Shaping a nanobody against a Mycoplasma DUF1934 protein

A phenylalanine on one strand of the target, a DUF1934 domain-containing protein from Mycoplasma, met two consecutive side chains of the starting nanobody's third binding loop, CDR3. All structures and binding outcomes described here were computed, not measured.

Target sequence: MQLEFKSIVLSNGNEFITQYTSSYTEDTEDEYIVLKFQDNKNKLQTIKISQNKVFIQDDLQLFELQYKKYCLIHYLVQNNHINFYTYLKQLLIDRNEIKIQYDLVDNLTNKTILASVEVNIKTN

Starting nanobody: QVQLVESGGGLVQAGGSLRLSCAASGFTISTGTAYWYRQAPGKEREWVAAIDGSSGSTRYADSVKGRFTISRDNAKNTVYLQMNSLKPEDTAVYYCNVRFDFSEFIRIAYWGQGTQVTVSA

Residues are numbered sequentially along each chain, not by an antibody scheme. Each variant was made by mutating the running best, initially the starting nanobody.

1. Predicted affinity for the variant with phenylalanine 105 to leucine and arginine 107 to lysine fell sharply. Phe105 had packed against target Phe5, Ile47, Ile56, Phe63 and Val119, whereas the smaller leucine reached only Phe5 and Ile56. Lysine still lay against target Val9 and Phe16 but lacked arginine's hydrogen bond to Thr18. Either loss could have mattered.

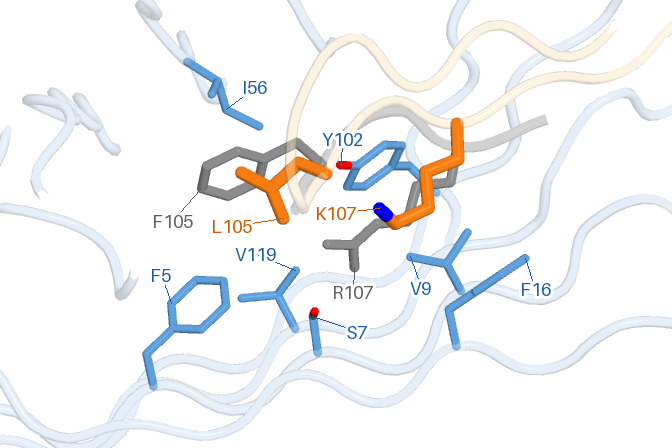
Phenylalanine 105 to leucine and arginine 107 to lysine, with old side chains gray, new ones orange, and target residues including Phe5, Phe16 and Ile56 blue. Each close-up shows one of several predicted models, with close polar atoms joined by dashes; some don't hold up in repeat predictions, and the text doesn't count them.

2. Changing phenylalanine 105 to tyrosine, isoleucine 106 to alanine and arginine 107 to proline seemed to hurt predicted binding badly. Tyrosine traded target Ile47 and Val119 for a hydrogen bond to Gln45, alanine kept isoleucine's partners, and proline lost target Phe16 and Thr18. Binder Glu104 also lost its backbone hydrogen bond to target Ser7, perhaps because proline constrained the loop.

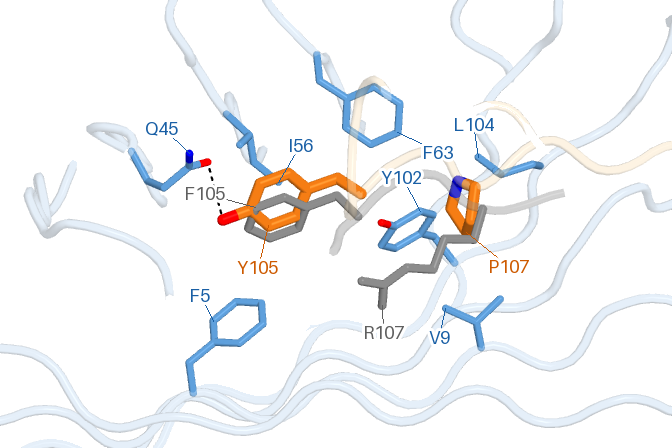
Phenylalanine 105 to tyrosine and arginine 107 to proline, with target Val9, Gln45 and Phe63.

3. The variant with glutamate 104 to tyrosine and isoleucine 106 to phenylalanine, modelled with the target, was seemingly no different as a binder. Tyrosine removed a negative charge near target Asp39 and exchanged hydrogen bonds to Ser7 and Tyr20 for one to Asn40. Phe106 reached more hydrophobic residues, but binder Phe105 lost target Phe63, so gains and losses may have cancelled.

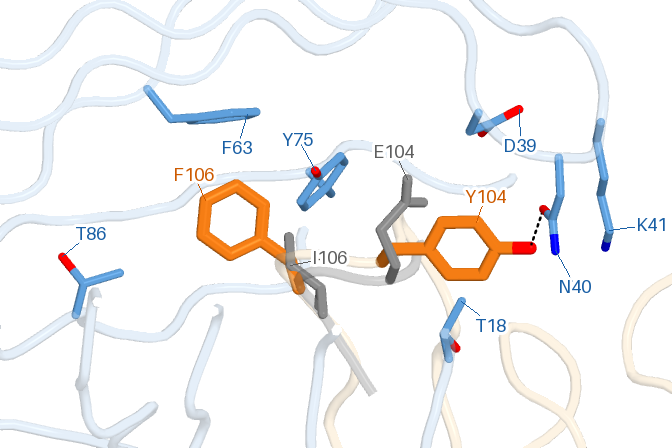
Glutamate 104 to tyrosine and isoleucine 106 to phenylalanine, with target Asp39, Asn40 and Phe63.

4. Predicted affinity for the variant with arginine 99 to glutamine, phenylalanine 105 to tyrosine and isoleucine 106 to alanine stayed about the same. Glutamine gave up target Asn14 and Phe16, and alanine kept only target Phe63, while tyrosine preserved most of the ring's packing. The last two mutations also appeared in variant 2, which cast suspicion on its proline, although glutamine might have compensated here.

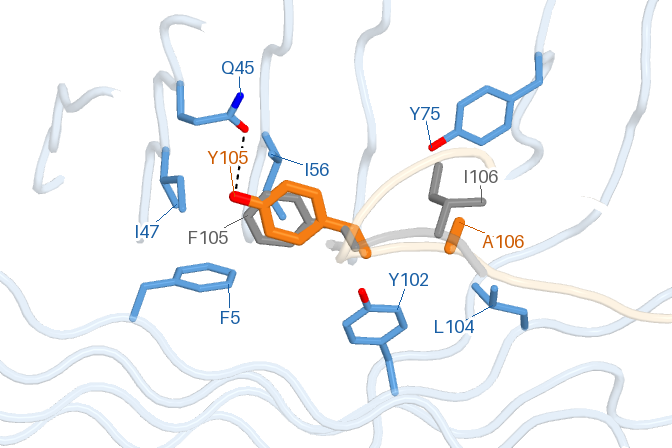
Phenylalanine 105 to tyrosine and isoleucine 106 to alanine, with target Phe5, Gln45 and Tyr75.

5. Changing arginine 99 to glutamine and phenylalanine 102 to tyrosine seemed to help predicted binding. Glutamine kept target Phe16 but no longer packed against Asn14, and binder Tyr102 met target Tyr75, Val77 and Ile82 just as phenylalanine had. These contacts did not explain the gain. Both mutations entered the running best.

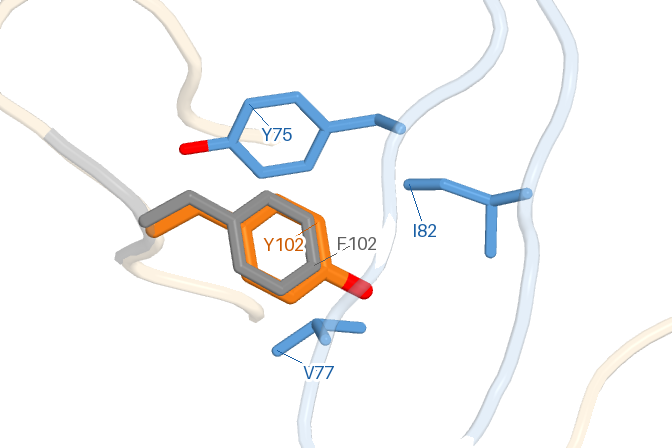
Phenylalanine 102 to tyrosine, with target Tyr75, Val77 and Ile82.

6. The variant with glutamate 104 to aspartate and arginine 107 to glycine, modelled in complex, was seemingly a much weaker binder. The shorter acid lost the hydrogen bond to target Tyr20 yet remained near the like-charged Asp39. Glycine, having no side chain, gave up arginine's packing and its bond to target Thr18, and may have loosened the loop.

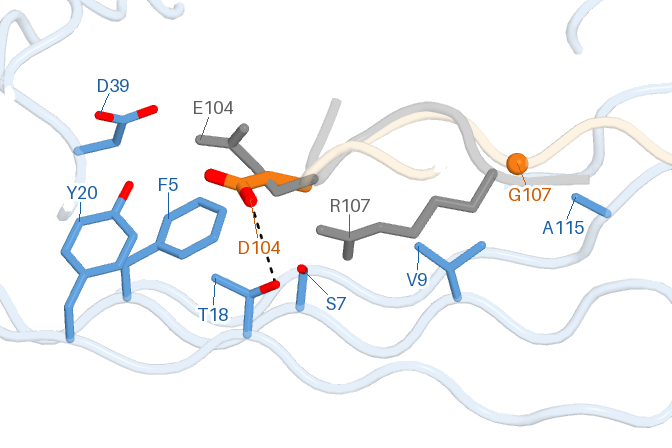
Glutamate 104 to aspartate and arginine 107 to glycine, with target Thr18, Tyr20 and Asp39.

7. Predicted affinity for the variant with serine 103 to tyrosine and arginine 107 to threonine dropped steeply, and the nanobody could not be placed reliably. Serine had only grazed target Tyr75. A bulky ring may have fitted poorly there, or threonine may have been too short to replace arginine.

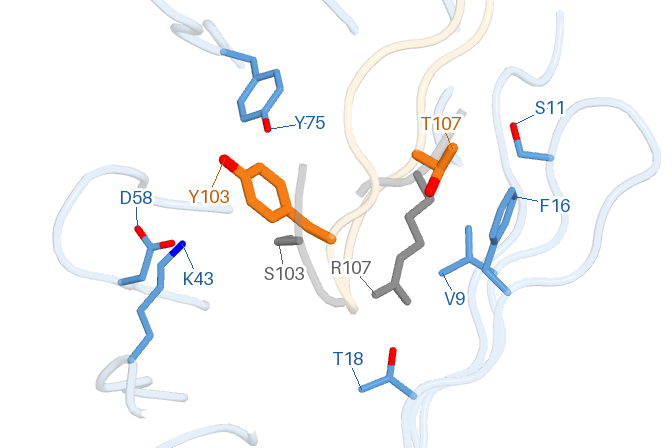
Serine 103 to tyrosine and arginine 107 to threonine, with target Phe16, Thr18 and Tyr75.

8. Changing phenylalanine 105 to alanine and arginine 107 to lysine seemed to hurt predicted binding. Alanine kept the backbone hydrogen bond to target Tyr102 but packed only against Phe63, and lysine again missed target Thr18. A new salt bridge from binder Asp101 to target Lys41 may have softened the loss.

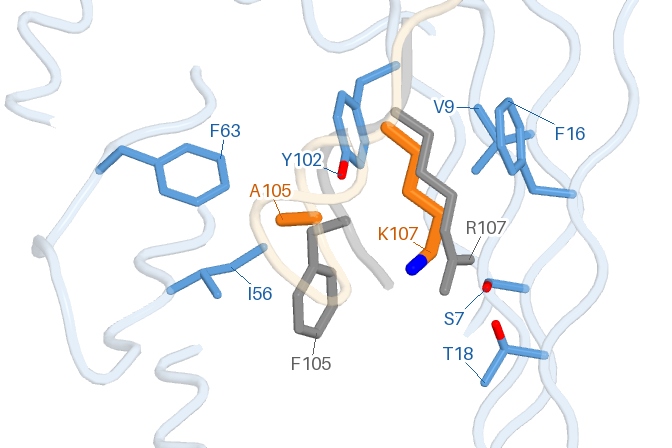
Phenylalanine 105 to alanine and arginine 107 to lysine, with target Thr18, Phe63 and Tyr102.

9. The variant with phenylalanine 105 to glutamate, isoleucine 106 to tyrosine and arginine 107 to lysine was, as modelled, a far weaker binder. No trustworthy complex emerged. Burying a charge in the hydrophobic pocket that had held Phe105 was a plausible cause, though not an isolated one.

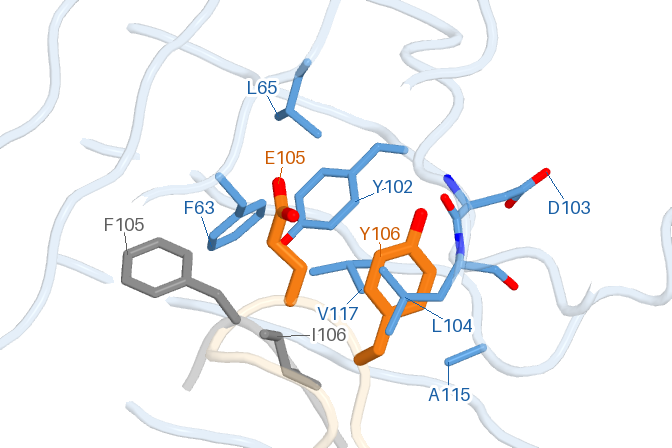
Phenylalanine 105 to glutamate and isoleucine 106 to tyrosine, laid onto the earlier design's pose, with target Phe63, Leu65 and Tyr102.

10. Predicted affinity for the variant with threonine 31 to phenylalanine and alanine 109 to valine was essentially unchanged. In CDR1, threonine had touched only target Gln78, and the ring added Val77, Asn80 and Ile82. Valine kept alanine's contacts, including backbone hydrogen bonds to target Ser11 and Asn12. Contacts lost by binder Asn97 and Gln99 may have offset the extra packing.

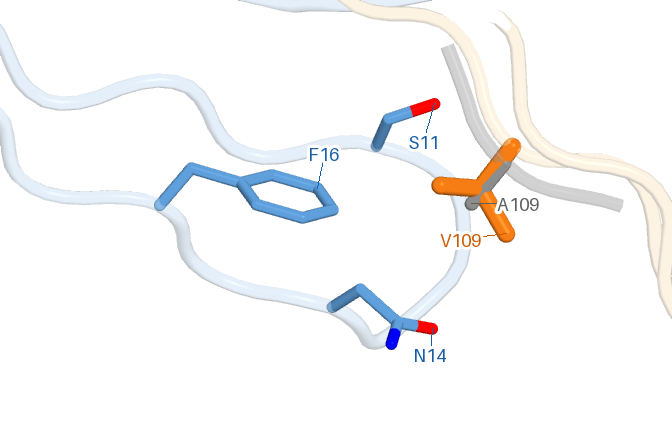
Alanine 109 to valine, with target Ser11, Asn14 and Phe16.

11. Changing glutamate 104 to glycine, arginine 107 to asparagine and isoleucine 108 to lysine seemed to hurt predicted binding severely, leaving the binding geometry uncertain. The side chains that had bonded to target Tyr20 and Thr18 were gone, and a charge replaced a hydrophobic partner of target Leu114. Any of these could have been responsible.

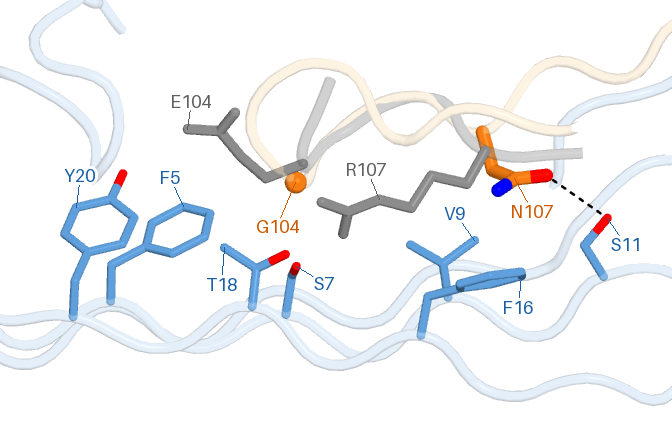
Glutamate 104 to glycine and arginine 107 to asparagine, with target Phe16, Thr18 and Tyr20.

12. The variant with tyrosine 102 to asparagine, isoleucine 108 to serine and alanine 109 to proline, modelled with the target, seemed a much weaker binder and had no dependable placement. Small polar residues probably suited target Tyr75, Val77, Ile82 and Leu114 poorly. Proline, lacking an amide hydrogen, may also have disrupted backbone bonding to target Ser11 and Asn12.

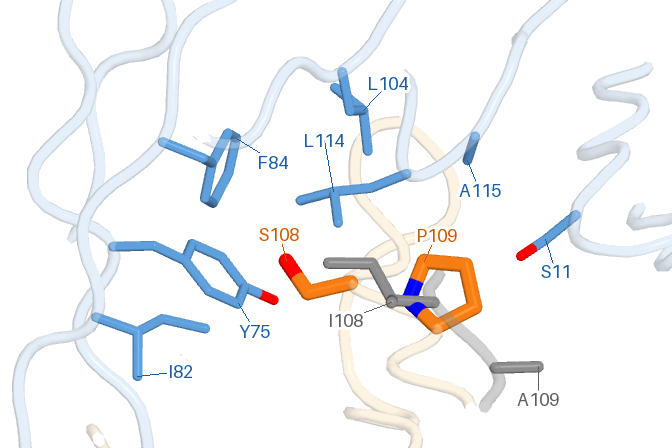
Isoleucine 108 to serine and alanine 109 to proline, with target Ser11, Phe84 and Leu114.

13. Predicted affinity for the variant with asparagine 97 to aspartate, tyrosine 102 to tryptophan and isoleucine 108 to valine went down. Tryptophan added target Phe84 and valine added target Leu104. However, residue 97 switched its hydrogen bond from target Asn14 to Asn12, and binder Ala109 lost its backbone bond to that same Asn12. Disturbing this polar edge may have outweighed the new packing.

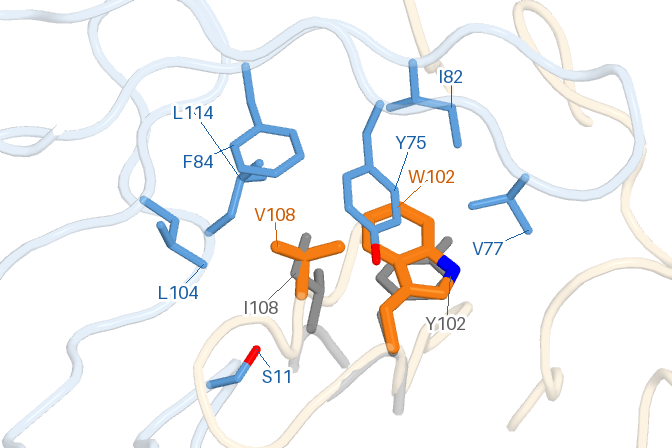
Tyrosine 102 to tryptophan and isoleucine 108 to valine, with target Tyr75, Phe84 and Leu104.

14. Changing arginine 107 to isoleucine and alanine 109 to phenylalanine seemed to weaken predicted binding. Isoleucine retained target Val9 and Phe16, but its side chain could not bond to Thr18. Residue 109 lost its backbone hydrogen bonds, and binder Asn97 and Trp111 lost their bonds to target Asn14, suggesting that the ring crowded the polar edge.

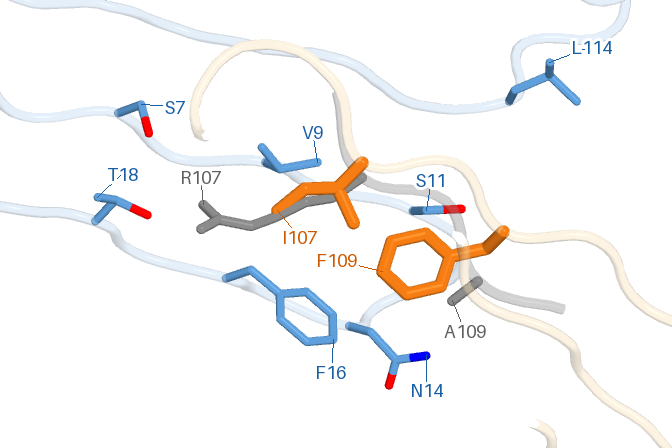
Arginine 107 to isoleucine and alanine 109 to phenylalanine, with target Ser11, Asn14 and Thr18.

15. The variant with threonine 31 to leucine and glutamate 104 to glutamine, modelled in complex, was seemingly a stronger binder. Leucine kept target Gln78 and added Asn80. Glutamine preserved the hydrogen bonds to target Ser7 and Tyr20, gained one to Gln45, and carried no charge to repel Asp39. That was a plausible source of the gain, though leucine may have shared in it. Both mutations joined the running best.

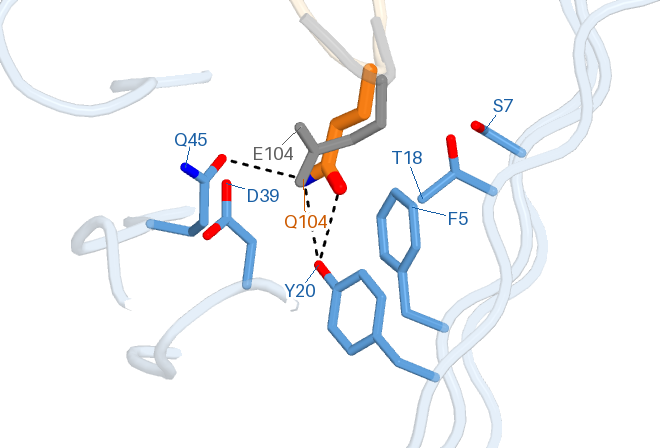
Glutamate 104 to glutamine, with target Ser7, Tyr20, Asp39 and Gln45.

16. Predicted affinity for the variant with threonine 28 to isoleucine, serine 54 to glycine and isoleucine 108 to tryptophan went up. Ile28 settled against target Asn80, where threonine had lacked a lasting contact, while residue 54 in CDR2 still only brushed target Gln78. Tryptophan kept target Phe84 and Leu114 but lost Leu104. Binder Leu31, Ile106 and Tyr110 each gained a hydrophobic partner, suggesting a closer overall fit. All three mutations were carried forward.

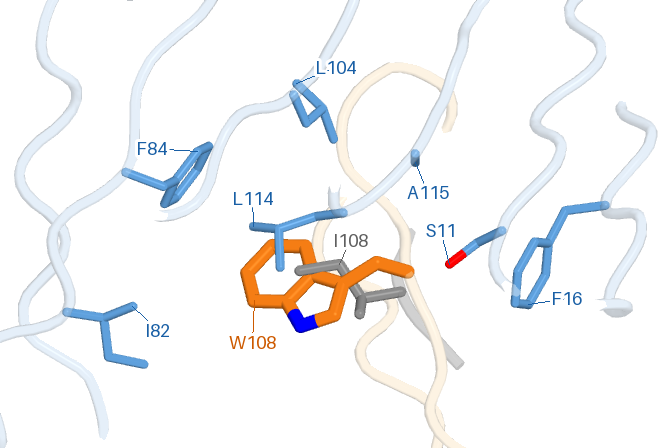
Isoleucine 108 to tryptophan, with target Phe84, Leu104 and Leu114.

17. Changing glycine 53 to histidine, tryptophan 108 to valine and alanine 109 to serine seemed to hurt predicted binding. Histidine found no stable partner, and valine met the same residues as tryptophan, presumably over less surface. Serine gained a hydrogen bond to target Asn14 while binder Asn97 lost its own, and binder Ser30 lost a backbone bond to target Gln78.

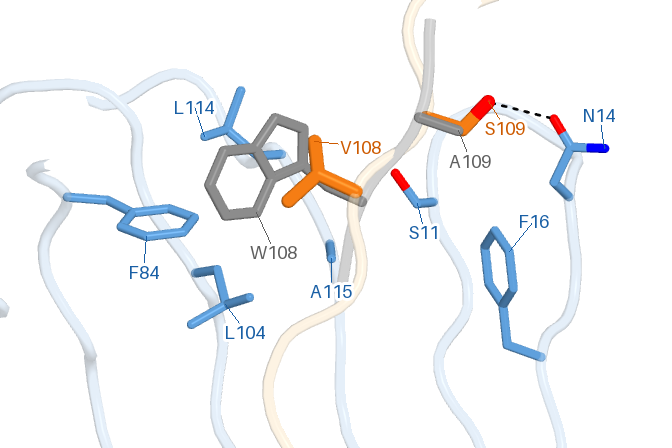
Tryptophan 108 to valine and alanine 109 to serine, with target Asn14, Phe84 and Leu114.

The best design overall was variant 16, which differed from the start at Ile28, Leu31, Gly54, Gln99, Tyr102, Gln104 and Trp108. Its predicted binding was far better than the starting nanobody's, and its interface was modelled with confidence.

Final nanobody: QVQLVESGGGLVQAGGSLRLSCAASGFIISLGTAYWYRQAPGKEREWVAAIDGGSGSTRYADSVKGRFTISRDNAKNTVYLQMNSLKPEDTAVYYCNVQFDYSQFIRWAYWGQGTQVTVSA

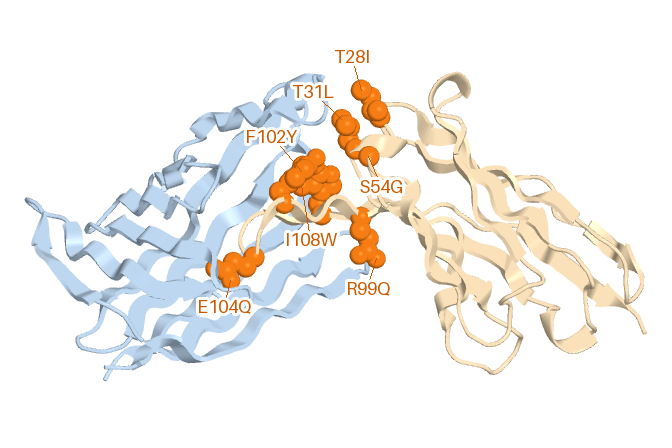
The whole final complex, with the target pale blue, the binder pale orange and side chains that differ from the start as orange spheres.

The predictions favored an interface carried by CDR3. They preferred an aromatic ring at binder position 105, in the pocket around target Phe5, Ile56 and Phe63, and arginine at 107, long enough to lie along target Val9 and Phe16 and bond to Thr18. Neutral glutamine suited 104, beside target Asp39. Tyrosine at 102 and tryptophan at 108 covered hydrophobic surface, supported by aliphatic residues at 28 and 31, while 106 tolerated different sizes. Alanine or valine at 109 preserved backbone bonding at the polar edge, where binder Asn97 and Trp111 also formed hydrogen bonds.

Because mutations always came in groups, these preferences remained inferences. The predictions disfavored replacing binder Arg107, shrinking or charging 105, placing small or polar residues at 108, introducing proline at 107 or 109, and adding bulk at the expense of hydrogen bonds to target Ser11, Asn12 and Asn14.